# Antibody changes against a Burkholderiaceae antitoxin

The target is the antitoxin Xre/MbcA/ParS-like toxin-binding domain-containing protein from Burkholderiaceae.

Target sequence: MAKAHDSGKTPLSAQDEVPAEVMEALVALVQRMVAESGDPIGFDARQWLNRWLRGPVPALGGRLPVEFLHTPDGVVQITRILAGMQTGAYQ

Starting antibody Fv, numbered sequentially along each chain: VH: EVQLQESGPGLVQPSQSLSITCTVSGFSLTTDAVHWVRQSPGKGLEWLGVITGVDLIVYNAAFISRLSISKDNSKSQVFFKMNSLQTNDTAIYFCVRGSYDNFILDYWGQGTLVTVSA VL: DVLMTQTPLSLPVSLGDQASISCRSSQTLLTSSGKTNLEWYLQKPGQSPKLLIYKVSNRFSGVPDRFSGSGSGTDFTLKISRVEAADLGVYYCFQHTFYPPTFGGGTKLEIK

A model of the two together, with the target as the first chain:
Amino acid sequence: MAKAHDSGKTPLSAQDEVPAEVMEALVALVQRMVAESGDPIGFDARQWLNRWLRGPVPALGGRLPVEFLHTPDGVVQITRILAGMQTGAYQ
Amino acid sequence: EVQLQESGPGLVQPSQSLSITCTVSGFSLTTDAVHWVRQSPGKGLEWLGVITGVDLIVYNAAFISRLSISKDNSKSQVFFKMNSLQTNDTAIYFCVRGSYDNFILDYWGQGTLVTVSA
Amino acid sequence: DVLMTQTPLSLPVSLGDQASISCRSSQTLLTSSGKTNLEWYLQKPGQSPKLLIYKVSNRFSGVPDRFSGSGSGTDFTLKISRVEAADLGVYYCFQHTFYPPTFGGGTKLEIK
Repeated sequence: MAKAHDSGKTPLSAQDEVPAEVMEALVALVQRMVAESGDPIGFDARQWLNRWLRGPVPALGGRLPVEFLHTPDGVVQITRILAGMQTGAYQ
Repeated sequence: EVQLQESGPGLVQPSQSLSITCTVSGFSLTTDAVHWVRQSPGKGLEWLGVITGVDLIVYNAAFISRLSISKDNSKSQVFFKMNSLQTNDTAIYFCVRGSYDNFILDYWGQGTLVTVSA
Repeated sequence: DVLMTQTPLSLPVSLGDQASISCRSSQTLLTSSGKTNLEWYLQKPGQSPKLLIYKVSNRFSGVPDRFSGSGSGTDFTLKISRVEAADLGVYYCFQHTFYPPTFGGGTKLEIK
């Protein structure tokens, strides 16, 4: 259920907007990871990612990943955290 | 106090499926990951897969074709299913909490022995 | 998969001895973020594994300071400064820098 649907609303802050190009790159990454090592049937990568970007992450000191997506360095950092989820390598 | 406990059938016939339930307490399945690890004389300790607090599932590639992990957050239960068992799948099966980066395996269940009789 | 080779396979000791256990990985375990995802576990007879050391050198809560971990890259060591009866069992290293995570084959610490 949580993988397929996201009923959450974007906060009003401009920092919570995700540039479309960045979002599509992150969606493609998550789709690839789940296809390679996860359970892809019924998985909605975009819905999952919208929810994940807006939840606290320990590797970020409890901050939200969406807060980091407005700078190139922040995008690199979030991409590394996502790519490392198969092992915890970048956390 | 963090606890994990496996509950499974003990004895399985070849080609049948194995189902194990891990019941957890002292932590939330929405924050911490639960891993599955098995131990056998022939292969030692083998990591099988994980379901994370953010509902991402990762399987070991060697088992991905016959392994399914799921959970019920409200019941504090994680479910492990493996199909097409053979005698070399005889092992002690553990559920394990992953904390911090989801992969610090800090608390292990007692394990449940699964014997696949020829 | 990353192969984790532990030596020795069996380590006979007298109580009070220093013990040293080696773990070697087939690839460097250092991540681009500068972290090394290597843990040590002890499994006493009839028990589940218990975490001793995480990320090479950090002692888990309640683990005595006679346990120390060190190493980098591909070579890691667990040392026990004065072996006690409670330390006997099988020691495993575990890497999770690379998918899939893998365990070493174990080193049995036993009395001479």

All structures and binding effects described here are computed, not measured.

## Step 1: Heavy Y59M and F103Y

Heavy Y59 makes a backbone hydrogen bond with target S37 and touches G38 and D39, while heavy F103 rests on target Q86, T87 and G88. What do Y59M and F103Y do together?

Result: Predicted binding is reduced, and the starting design remains the current lead. No reliable complex emerges, and neither change can be blamed alone.

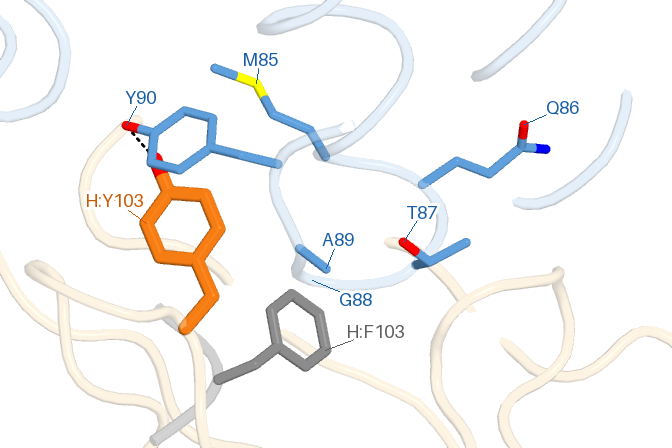
Heavy F103Y beside target M85 through Y90, with the old side chain gray, the new one orange and the target blue. Here and below, any dashes link polar atoms that lie close in one sampled model; some don't hold up in repeat predictions, and the text doesn't count them.

## Step 2: Heavy L56I

Heavy L56, in CDR-H2, sits against target F43, W48 and M85. How does L56I fare?

Result: The variant ranks far lower, with no dependable pose. Isoleucine is also hydrophobic, but branches nearer the backbone and may fit this patch poorly.

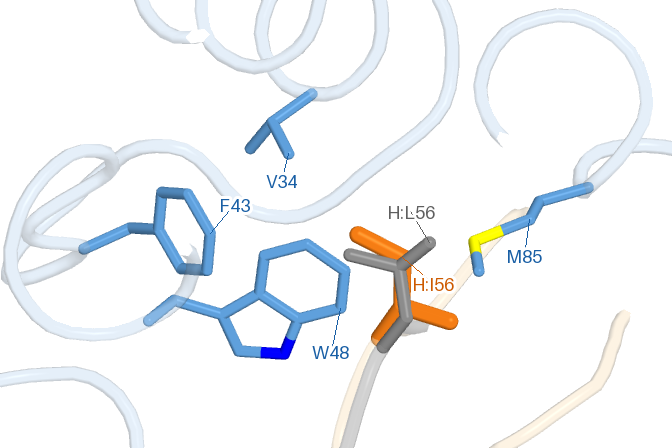
Heavy L56I overlaid on the earlier pose, with target V34, F43, W48 and M85.

## Step 3: Light S32D

Light S32, in CDR-L1, only grazes target R80 and Y90. What follows from S32D?

Result: Predicted binding is improved, making this the current lead. The aspartate forms a salt bridge with target R80, which probably outweighs a lost contact between heavy L56 and target W48.

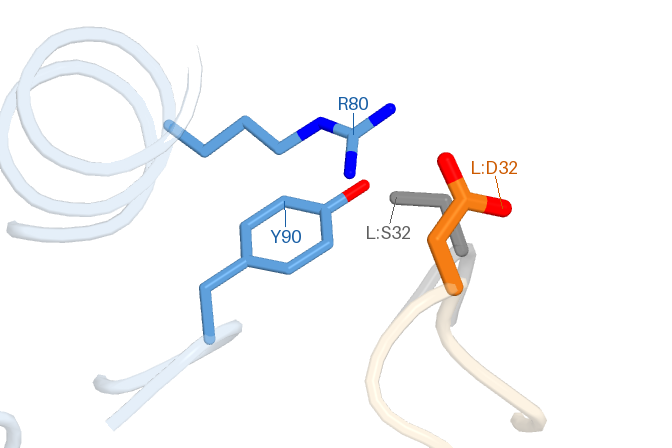
Light S32D with target R80 and Y90.

## Step 4: Heavy I57Y and light H96L

Heavy I57, in CDR-H2, skims target S37, G38 and D39. Light H96, in CDR-L3, lies against target T87 and hydrogen-bonds with it. What if I57Y and H96L are combined?

Result: The pair is expected to hurt greatly and yields no trustworthy pose. Losing histidine's polar ring may matter, but the two effects cannot be separated.

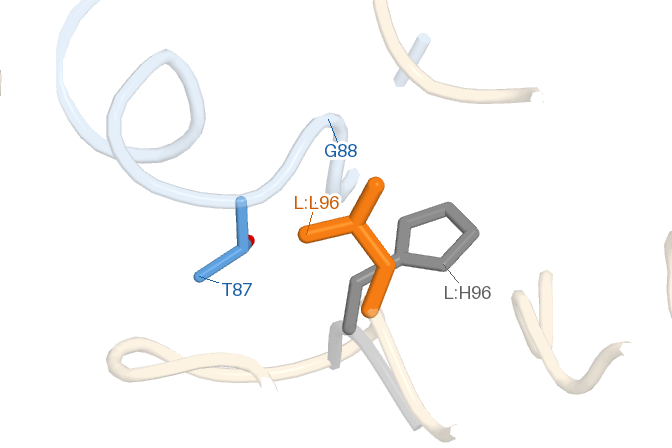
Light H96L overlaid on the earlier pose, with target T87 and G88.

## Step 5: Heavy I57K and N102T

Heavy I57 brushes target S37 through D39, and heavy N102, in CDR-H3, has no lasting target contact. How do I57K and N102T fare?

Result: This design ranks higher and becomes the current lead. Heavy K57 forms a salt bridge with target D39, and heavy T102 touches target Q91. Heavy L56 regains target W48, and light D32 hydrogen-bonds to target Y90. The charge pairing plausibly helps, though either change could contribute.

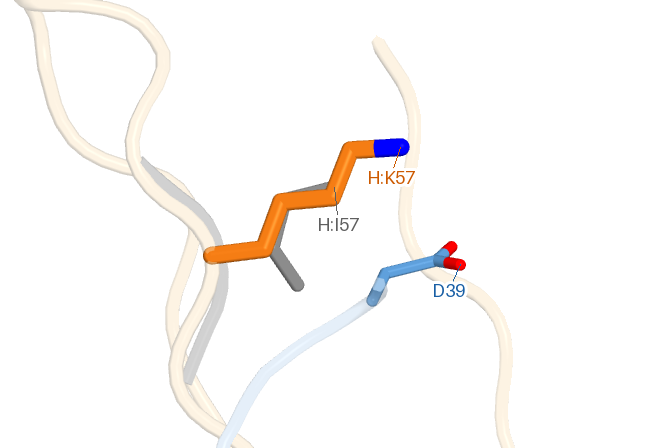
Heavy I57K with target D39.

## Step 6: Heavy S99Q

Heavy S99, in CDR-H3, makes no consistent contact with the target. Does S99Q matter?

Result: The variant is predicted to bind more tightly and is carried forward. Glutamine also lacks a steady contact, though light K35 now meets target Y90. The contacts offer no direct explanation.

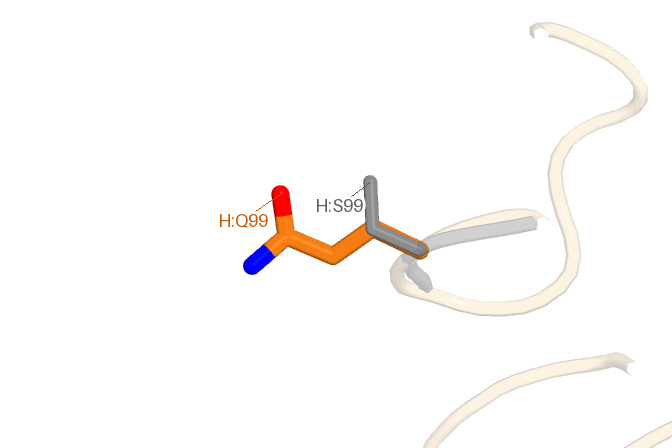
Heavy S99Q, with no target residue near enough to draw.

## Step 7: Heavy F103A

Heavy F103, in CDR-H3, covers target Q86, T87 and G88. What does F103A do?

Result: Predicted binding is greatly reduced. The pose shifts, alanine touches target A89, and light T31 and D32 lose target Y90. The phenyl ring probably helps seat the antibody.

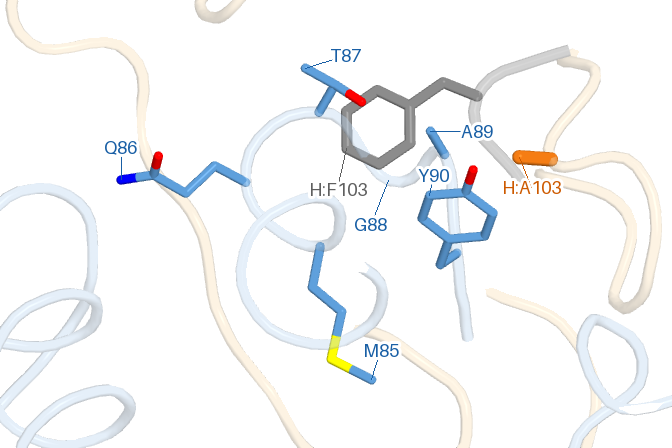
Heavy F103A with target M85 through Y90.

## Step 8: Light Y99N

Light Y99, in CDR-L3, leans on target S37 and Q86. How does Y99N compare?

Result: It ranks far lower. Asparagine hydrogen-bonds to the backbone of target Q86 but gives up the ring's packing. Neither that bond nor new contacts elsewhere appear to replace the broad aromatic surface.

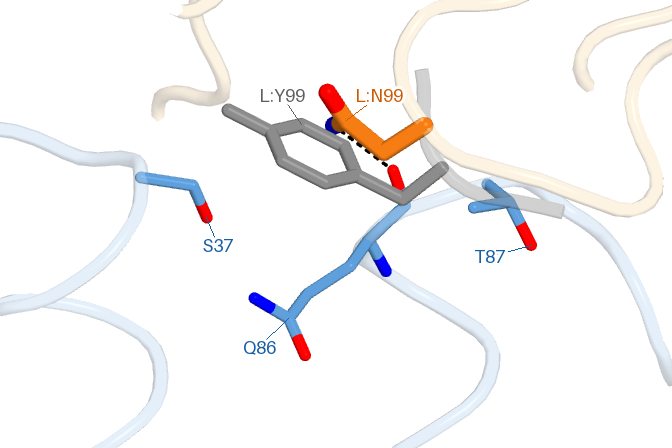
Light Y99N with target S37, Q86 and T87.

## Step 9: Light H96F

Light H96 touches target T87 and hydrogen-bonds to it through both backbone and side chain. What happens with H96F?

Result: Much weaker binding is predicted. Phenylalanine lies against target G88, the bonds to T87 disappear, and heavy F103 loses target Q86. A ring without hydrogen-bonding atoms seems insufficient here.

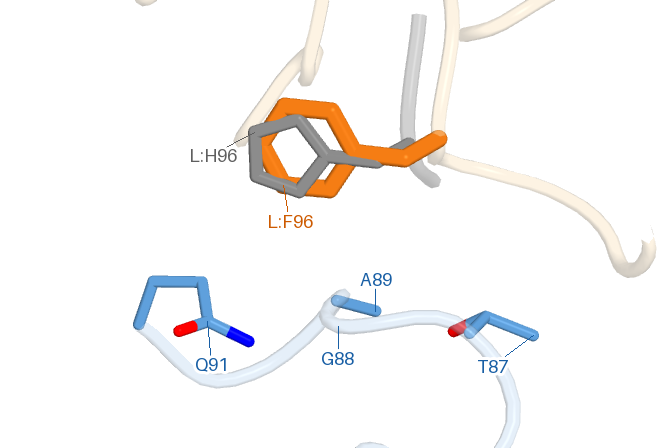
Light H96F with target T87, G88, A89 and Q91.

## Step 10: Heavy K57A

Heavy K57 pairs its charge with target D39. What is the effect of K57A?

Result: The change is expected to hurt substantially. Alanine scarcely reaches target S37 through D39, and the salt bridge vanishes, as does the one between light D32 and target R80. Both losses may contribute.

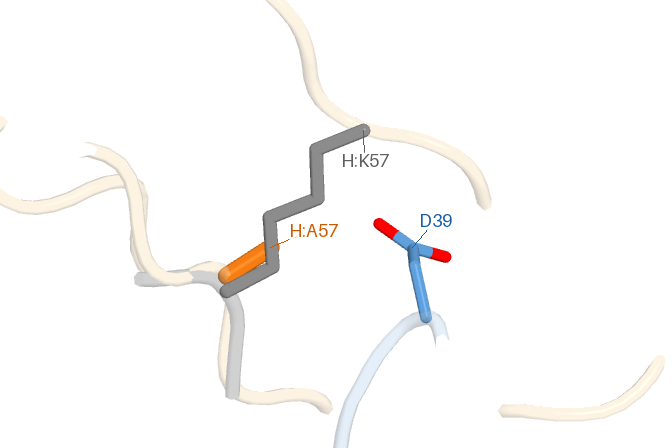
Heavy K57A with target D39.

## Step 11: Heavy K57Q

What if heavy K57, the salt-bridge partner of target D39, takes the change K57Q?

Result: Predicted binding is essentially unchanged, and the current lead keeps lysine. Glutamine hydrogen-bonds to target D39. Set beside alanine, this suggests that a polar group reaching D39 matters more than a positive charge.

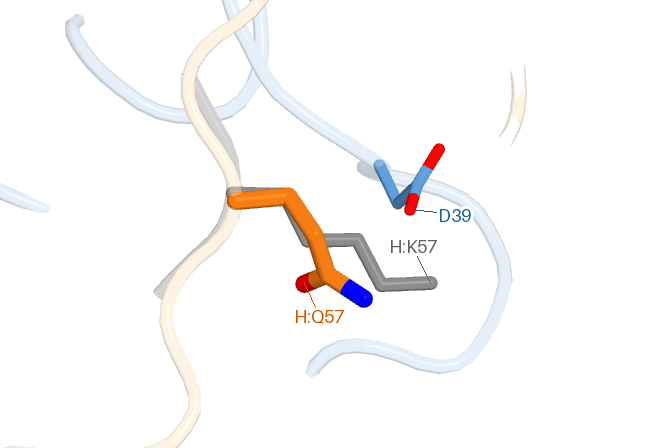
Heavy K57Q with target D39.

## Step 12: Light H96T

Light H96 holds target T87 through packing and hydrogen bonds. How does H96T fare?

Result: The variant ranks lower. The contacts with target T87 give way to a bond between the backbones of light T96 and target G88. That bond may explain why threonine costs less than phenylalanine.

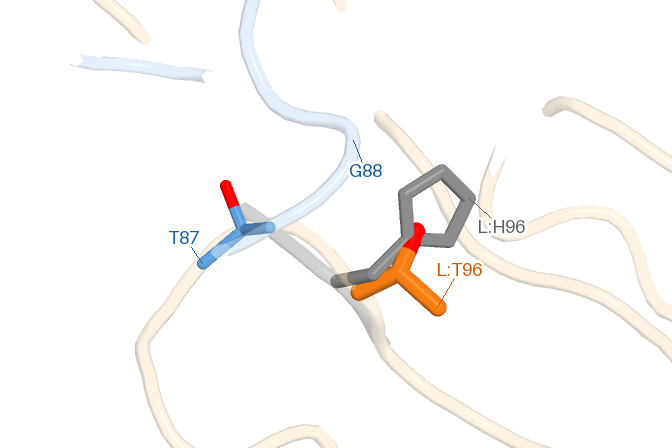
Light H96T with target T87 and G88.

## Step 13: Light N37T

Light N37, in CDR-L1, touches target A89 and hydrogen-bonds to its backbone. What does N37T do?

Result: It ranks about level with the current lead and is not adopted. Threonine still touches target A89 without the hydrogen bond, suggesting that this bond adds little.

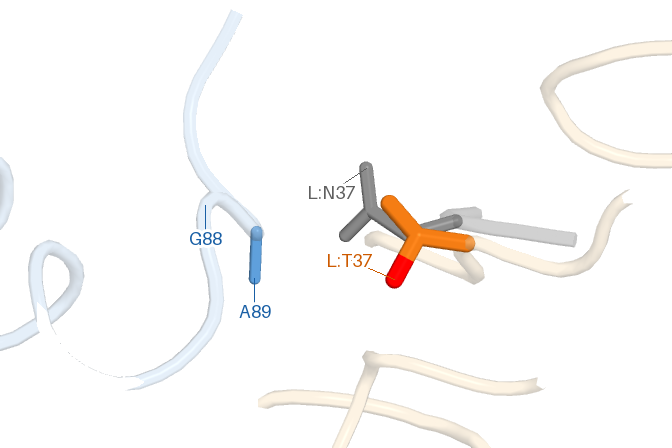
Light N37T with target G88 and A89.

## Step 14: Heavy L56E and light D32N

Heavy L56 nestles against target F43, W48 and M85. Light D32 forms a salt bridge with target R80 and a hydrogen bond with Y90. What comes of L56E with D32N?

Result: Predicted binding is sharply reduced, and the pose is uncertain. Placing a charge on a hydrophobic patch and removing one beside target R80 could each be responsible.

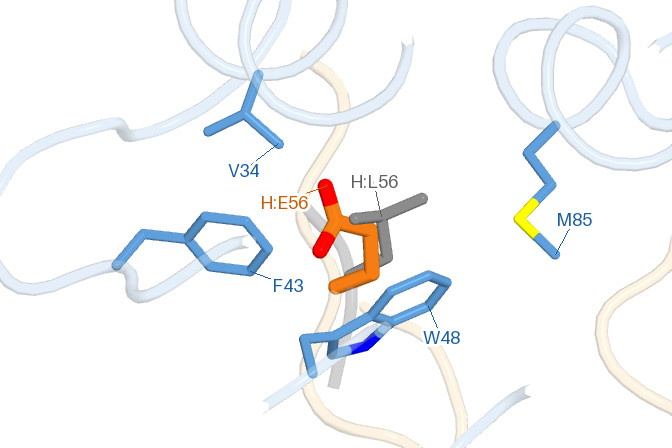
Heavy L56E overlaid on the earlier pose, with target V34, F43, W48 and M85.

## Step 15: Light K35L

Light K35, in CDR-L1, lies against target Y90. How does K35L compare?

Result: Weaker binding is expected. Leucine only brushes target A89, and light D32 loses its bonds to target R80 and Y90. Lysine's longer chain may help position the loop.

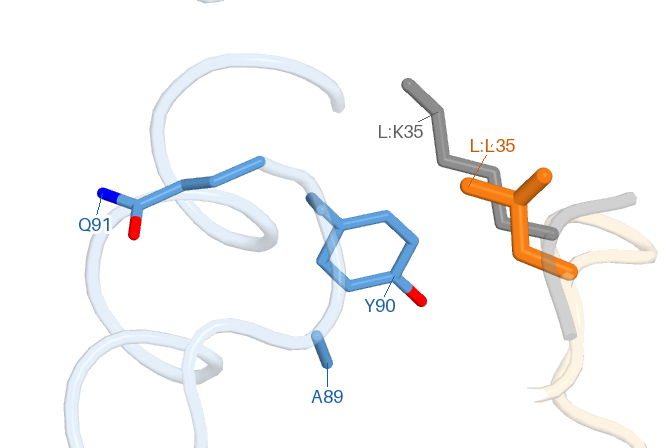
Light K35L with target A89, Y90 and Q91.

## Step 16: Heavy D101G

Heavy D101, in CDR-H3, makes only glancing contact with target Q91. What happens with D101G?

Result: The design ranks far lower. Glycine makes the same faint contact, so the cause may be indirect. Light D32 and K35 lose target Y90, perhaps because a more flexible CDR-H3 unsettles the neighboring loop.

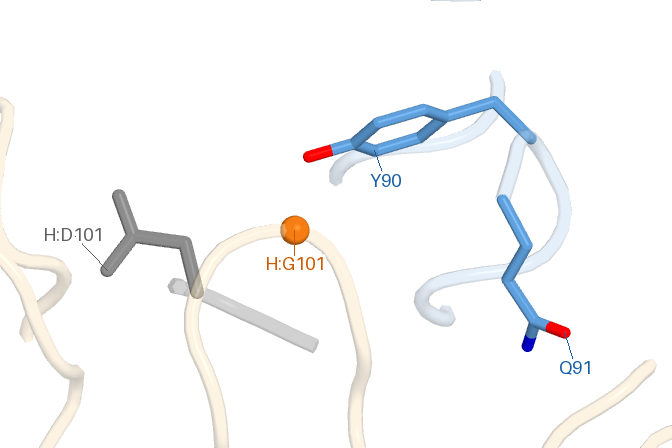
Heavy D101G with target Y90 and Q91.

## Which design ranks highest?

The design from step 6 carries light S32D and heavy I57K, N102T and S99Q. It is predicted to bind far more tightly than the start, with a confidently modelled interface.

Final sequence: VH: EVQLQESGPGLVQPSQSLSITCTVSGFSLTTDAVHWVRQSPGKGLEWLGVITGVDLKVYNAAFISRLSISKDNSKSQVFFKMNSLQTNDTAIYFCVRGQYDTFILDYWGQGTLVTVSA VL: DVLMTQTPLSLPVSLGDQASISCRSSQTLLTDSGKTNLEWYLQKPGQSPKLLIYKVSNRFSGVPDRFSGSGSGTDFTLKISRVEAADLGVYYCFQHTFYPPTFGGGTKLEIK

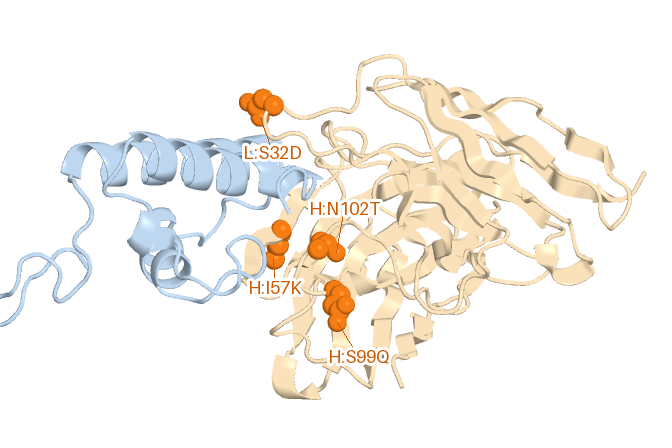
The final complex, with the target pale blue, the antibody pale orange and the changed side chains as orange spheres.

## What does this target want from a binder?

Along target Q86 through G88, the predictions favor aromatic packing from heavy F103 and light Y99, with light H96 hydrogen-bonding to target T87. They favor leucine at heavy 56 against target F43, W48 and M85, lysine or glutamine at heavy 57 for target D39, and aspartate at light 32 for target R80. Light K35, beside target Y90, is also preferred, as are heavy Q99 and D101 despite little direct contact.

The predictions argue against shrinking those aromatic residues, replacing light H96 or shortening heavy 57 to alanine. They also disfavor leucine at light 35, glycine at heavy 101 and even the conservative isoleucine at heavy 56.